# Designing a minibinder against a KTSC domain

The site on this KTSC domain-containing protein from Alphaproteobacteria poses a mixed chemical problem. A strand offers backbone hydrogen bonds, while nearby nonpolar side chains lie among charged and amide groups, so a binder must displace water without leaving polar atoms unpaired. All structures and binding effects described here come from computational prediction, not measurement.

Target sequence: MEARIDTKEKWRNTMDRYPVTSSNLAEVGYDPELETLEVQFKSGGVYQYFNVTAVMYERLMSADSLGRYFNKEIKGHYPEAKL

Starting minibinder, 94 residues: QLKKKGPEYIPIEDKNGNKFEIEIELEIEDDKIKRIDVDADPKVKEAAEEAVEKSEDEFVKAFLKAGIKSEKKAKRNAKELVKILKTLIRNIKQ

The binder meets the target through its fourth strand, its second helix and the loop after that helix. Each round alters the current lead, initially the starting design, and is compared with it.

## Round 1

Phenylalanine goes in place of Ile33, aspartate in place of Arg35 and tyrosine in place of Leu88. On the binder's strand, Ile33 grazes target Pro79 and Arg35 forms a salt bridge with target Glu80; on its helix, Leu88 rests against target Phe50 and Ala81.

The variant is predicted to bind far worse and cannot be placed reliably. Charge repulsion at position 35 and crowding by the new rings are plausible but inseparable causes.

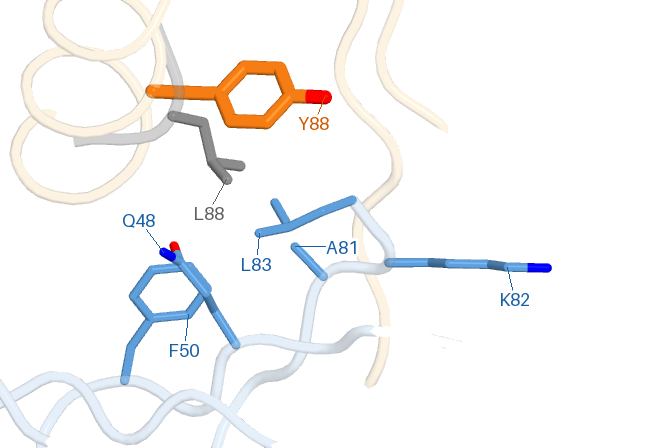
Tyrosine (orange) in place of Leu88 (gray), overlaid on the earlier pose, with target Gln48, Phe50 and Ala81 in blue. In every panel, a dashed line is a polar contact in that particular model; only those that persist from model to model count as bonds in the text.

## Round 2

This round puts glutamine in place of Arg35, tyrosine in place of the binder's Glu80 and valine in place of Ile92. Arg35 pairs with target Glu80, the binder's own helical Glu80 hydrogen-bonds to target Asn51, and Ile92 in the loop brushes target Asn13.

A large predicted loss follows, with no dependable pose. Disrupted polar pairings may be responsible, though no single change can be blamed.

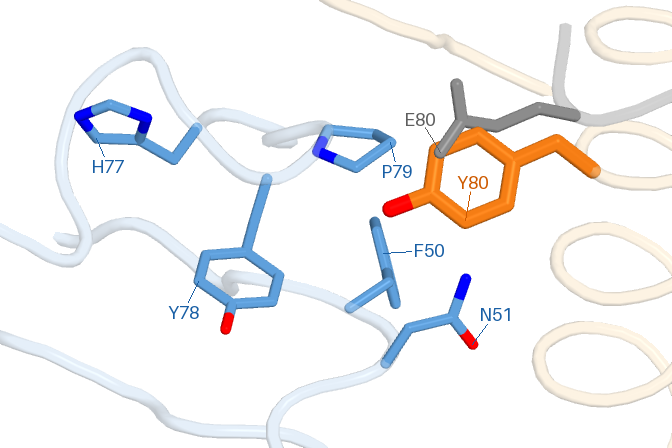
Tyrosine in place of binder Glu80, with target Phe50, Asn51, Tyr78 and Pro79.

## Round 3

The binder receives valine in place of Lys34, asparagine in place of Arg35 and methionine in place of Leu88. Lys34 bonds backbone to backbone with target Glu80, Arg35 pairs with that residue's charge, and Leu88 lies on target Phe50 and Ala81.

The modelled interface deteriorates sharply, leaving the binder's position uncertain. Removal of Arg35 is common to all the variants so far, which makes it a suspect without isolating it.

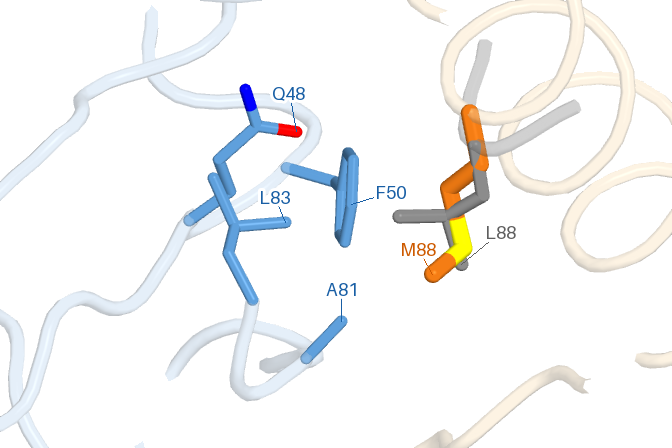
Methionine in place of Leu88, overlaid on the earlier pose, with target Gln48, Phe50 and Ala81.

## Round 4

The only change is tryptophan in place of Ile84, a helix residue seated against target Phe50 and Pro79.

Predicted binding is much worse, and no convincing complex emerges. The bulky indole probably cannot fit where the smaller aliphatic side chain sits.

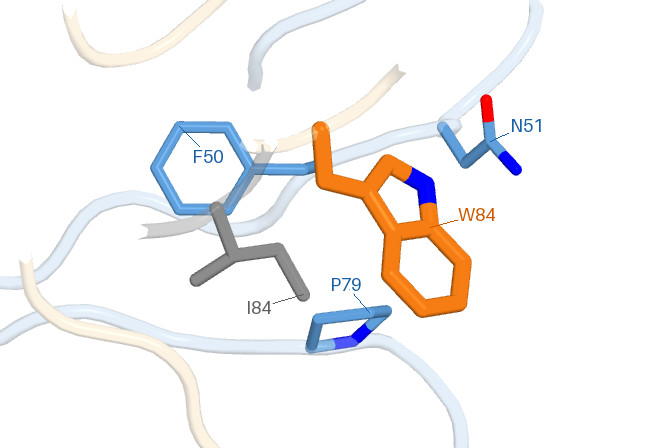
Tryptophan in place of Ile84, with target Phe50, Asn51 and Pro79.

## Round 5

Glutamate goes in place of Lys93, a loop residue lying against target Asn13.

The result is a predicted loss, without a trustworthy pose. The old contact does not explain it, although reversing a charge could alter how the binder's loop settles.

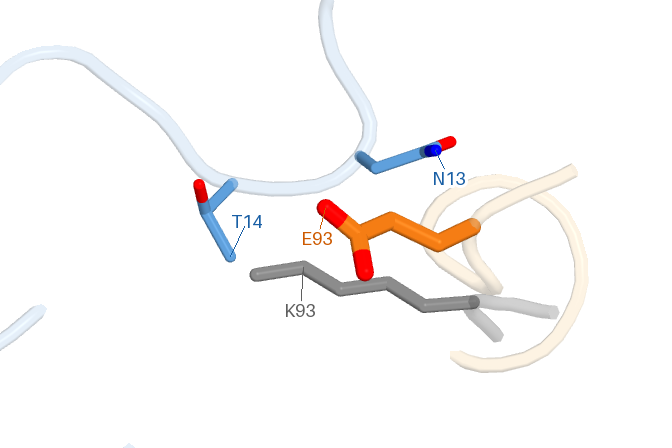
Glutamate in place of Lys93, overlaid on the earlier pose, with target Asn13 and Thr14.

## Round 6

Here glutamine stands in place of the binder's Glu80, which hydrogen-bonds from the helix to target Asn51.

This design is predicted to bind worse. The binder shifts, bringing its Thr87 against target Leu34, while the glutamine only skims target Asn51 and Pro79. Since the side chains are similar in size, the carboxylate's strength as a hydrogen-bond acceptor probably matters.

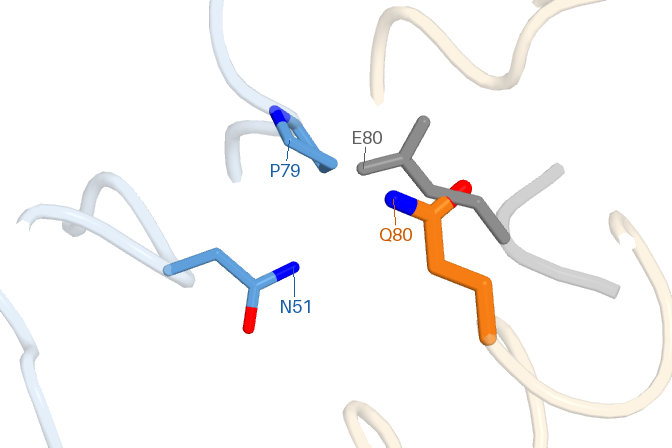
Glutamine in place of binder Glu80, with target Asn51 and Pro79.

## Round 7

The changes are isoleucine in place of Lys34, alanine in place of binder Glu80 and leucine in place of Ile92. The old residues respectively bond to the backbone of target Glu80, hydrogen-bond to target Asn51 and lightly touch target Asn13.

The predicted loss is large, and the new contacts cannot be read with confidence. Alanine cannot keep the side-chain bond to Asn51, but the other changes may also contribute.

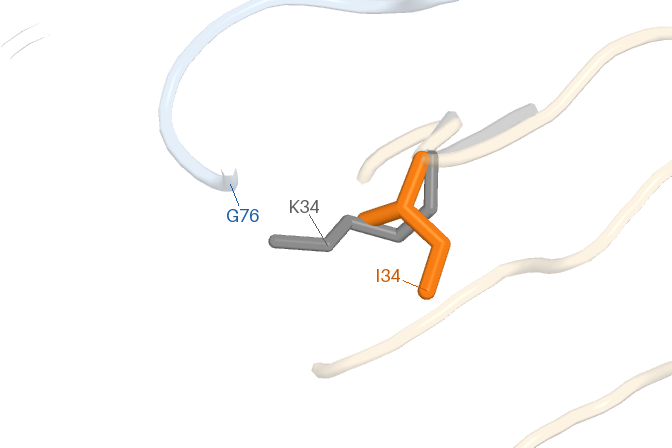
Isoleucine in place of Lys34, overlaid on the earlier pose, with target Gly76.

## Round 8

The starting design, still the current lead, takes isoleucine in place of Thr87, a helix residue resting on target Phe50.

The modelled interface improves greatly, and this variant becomes the current lead. Ile87 keeps the Phe50 contact and also reaches target Leu34. Both side chains are beta-branched, so the benefit likely comes from trading a hydroxyl for hydrocarbon that covers more of this nonpolar patch.

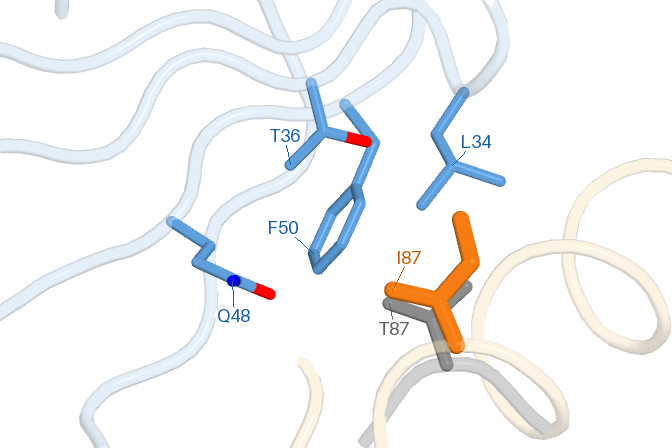
Isoleucine in place of Thr87, with target Leu34, Thr36, Gln48 and Phe50.

## Round 9

Tyrosine goes in place of Lys34, tryptophan in place of Arg90 and methionine in place of Ile92. Lys34 pairs with the backbone of target Glu80. Arg90 on the helix grazes target Arg12 and Leu34, and Ile92 now brushes target Trp11 and Arg12.

The combination is predicted to bind far worse and is set aside. With no reliable pose to inspect, crowding by the aromatic rings is only a guess.

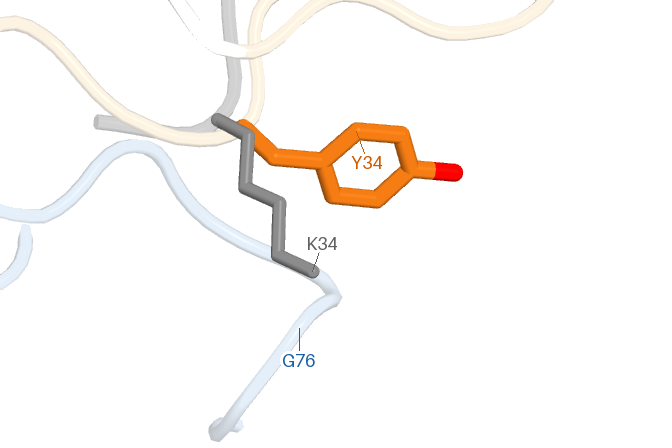
Tyrosine in place of Lys34, overlaid on the earlier pose, with target Gly76.

## Round 10

This variant has aspartate in place of binder Glu80, leucine in place of Ile87 and isoleucine in place of Lys93. On the target, the glutamate bonds to Asn51, the isoleucine covers Leu34 and Phe50, and the lysine lies along Trp11 and Arg12.

The modelled interface deteriorates, so the current lead stands. Leu87 keeps the same partners, and Ile93 adds a backbone bond with target Trp11 and contact with Asn13. However, Asp80 hardly reaches target Asn51, binder Lys83 loses its salt bridge to target Glu35, and binder Asn91 its bond to target Gln48. These polar losses may outweigh the added contacts.

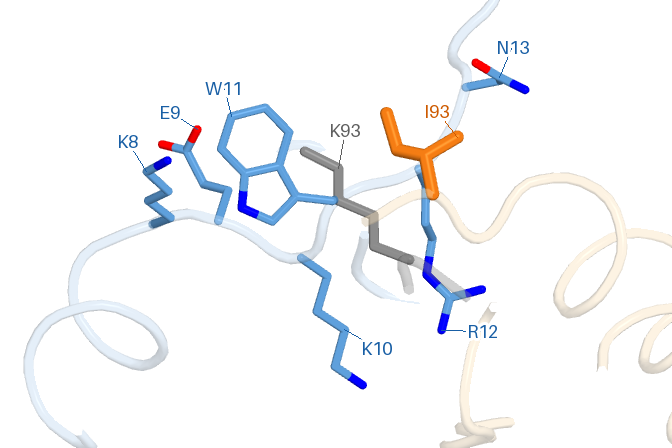
Isoleucine in place of Lys93, with target Lys10, Trp11, Arg12 and Asn13.

## Round 11

Leucine goes in place of Ile92, the loop residue in marginal contact with target Trp11 and Arg12.

A predicted gain makes this the current lead. Leu92 settles against target Lys10 and Trp11. Binder Asp37 gains a salt bridge and Val38 a backbone hydrogen bond to that lysine, and binder Leu88 reaches Trp11, although Asn91 lets go of target Gln48. Branching farther from the backbone seems to allow a closer fit. The same change appears in round 7, where its companions or the earlier background may mask its value.

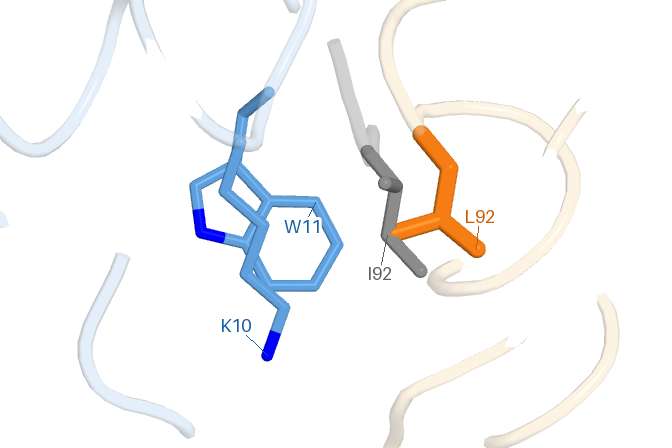
Leucine in place of Ile92, with target Lys10 and Trp11.

## Round 12

The binder takes valine in place of Ala40, lysine in place of Leu64 and glutamine in place of Asn91. Ala40, in a loop, and Leu64, in the first helix, have no consistent target contact. Asn91, in the second helix, hydrogen-bonds with target Arg12 and rests on Thr14.

The design is predicted to bind better, and all three changes are carried forward. Gln91 retains the Thr14 contact and only the backbone pairing with Arg12, while meeting target Trp11 and bonding to Gln48. Its longer reach is a plausible cause, but indirect effects of the other changes cannot be excluded.

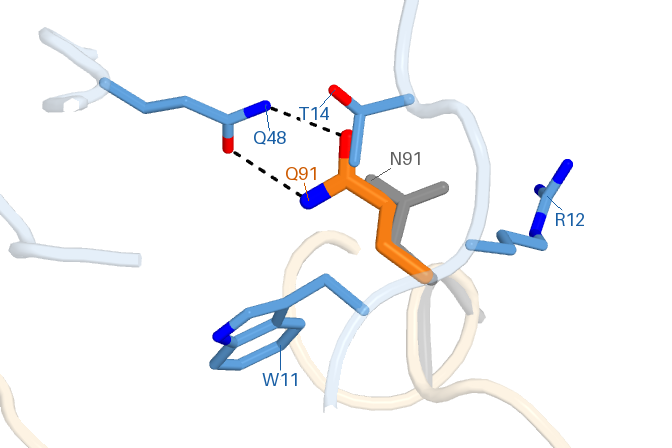
Glutamine in place of Asn91, with target Trp11, Arg12, Thr14 and Gln48.

## Round 13

The change is leucine in place of Arg35, the strand residue that lies against target Glu80 and forms a salt bridge with it.

Predicted binding worsens, and arginine stays. Leucine still touches the glutamate but offers no countercharge. Binder Arg90 and Gln91 also lose backbone bonds to target Arg12, though Lys45 is no longer near that like charge and Lys93 picks up target Asn13. Packing alone apparently cannot replace the ion pair.

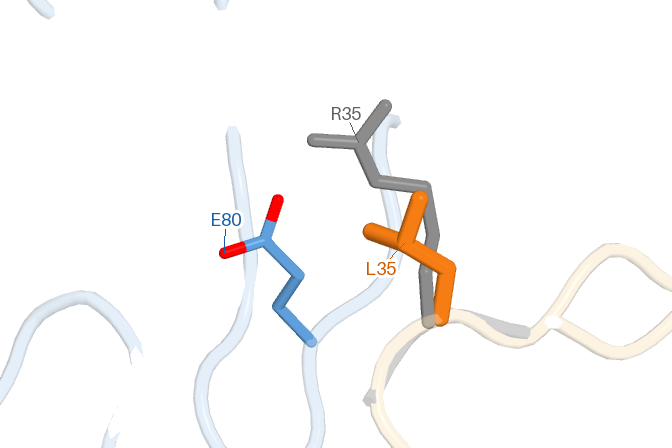
Leucine in place of Arg35, with target Glu80.

## Round 14

Methionine goes in place of Ile33, glutamine in place of Asp39 and tryptophan in place of Lys93. On the strand, Ile33 skims target Pro79 and Asp39 target Lys10. Lys93 bonds to the backbone of Lys10 and leans on target Trp11 and Arg12.

The outcome is a predicted loss, and none is kept. Met33 remains peripheral and Gln39 gains a hydrogen bond to Lys10. Trp93 keeps the backbone bond and Arg12 contact but leaves Trp11. Target Arg12 loses its backbone bond with binder Arg90, along with its proximity to Lys45. A poorer loop fit may be the cause.

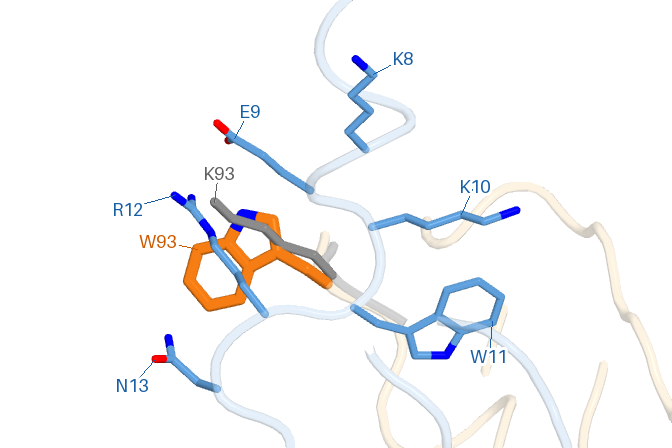
Tryptophan in place of Lys93, with target Lys10, Trp11, Arg12 and Asn13.

## Round 15

This round places isoleucine in place of Leu88, which reaches from the helix to target Trp11, Phe50 and Ala81.

The variant is predicted to bind worse, so leucine remains. Ile88 touches the rings but not Ala81, and binder Val38 loses its backbone bond to target Lys10. Because these side chains are isomers, shape is the likely reason.

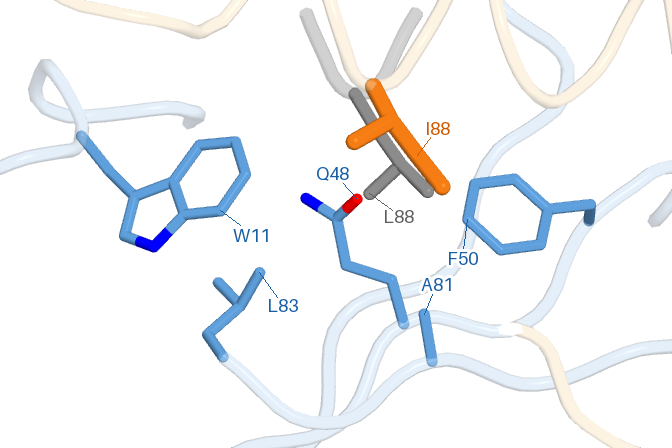
Isoleucine in place of Leu88, with target Trp11, Phe50 and Ala81.

## Round 16

Serine goes in place of Ile33, the strand residue that only brushes target Pro79.

The modelled interface deteriorates severely, no credible pose remains, and the current lead is unchanged. So light a contact does not explain the loss. Isoleucine may instead support the binder's own fold and hold its strand in position.

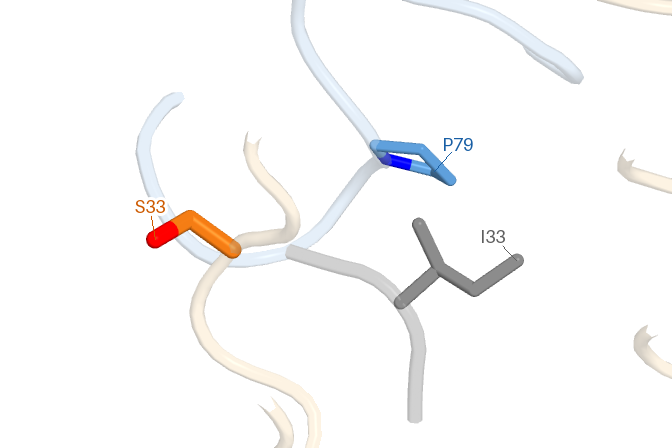
Serine in place of Ile33, overlaid on the earlier pose, with target Pro79.

## The resulting design

The best design overall comes from round 12. It carries Val40, Lys64, Ile87, Gln91 and Leu92, and is predicted to bind far better than the start, with a confidently modelled interface.

Final sequence: QLKKKGPEYIPIEDKNGNKFEIEIELEIEDDKIKRIDVDVDPKVKEAAEEAVEKSEDEFVKAFKKAGIKSEKKAKRNAKELVKILKILIRQLKQ

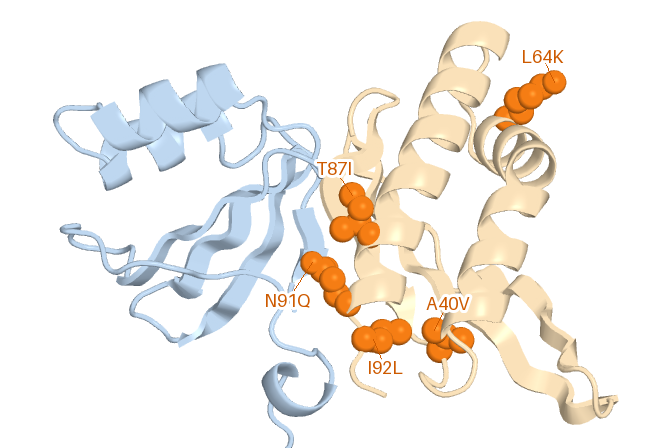
The whole final complex, with the target pale blue, the binder pale orange and side chains that differ from the start as orange spheres.

## What this target wants from a binder

The predictions favor a helix with closely fitting aliphatic side chains around target Phe50: isoleucine at binder positions 84 and 87, and leucine at 88. Beside them, binder Glu80 bonds to target Asn51 and Lys83 pairs with target Glu35. The binder's strand holds target Glu80 through the backbones of Lys34 and Ile36 and the positive charge of Arg35. Against the target's stretch from Lys10 to Thr14, the models favor Leu92 and Lys93, with Gln91 supported only as part of a combined change.

The predictions argue against tryptophan at binder position 84, isoleucine at 88, an acid at 93, serine at 33, and removing the charge at 35 or 80. Every variant with a new aromatic residue is also predicted to bind worse, although only position 84 tests that in isolation.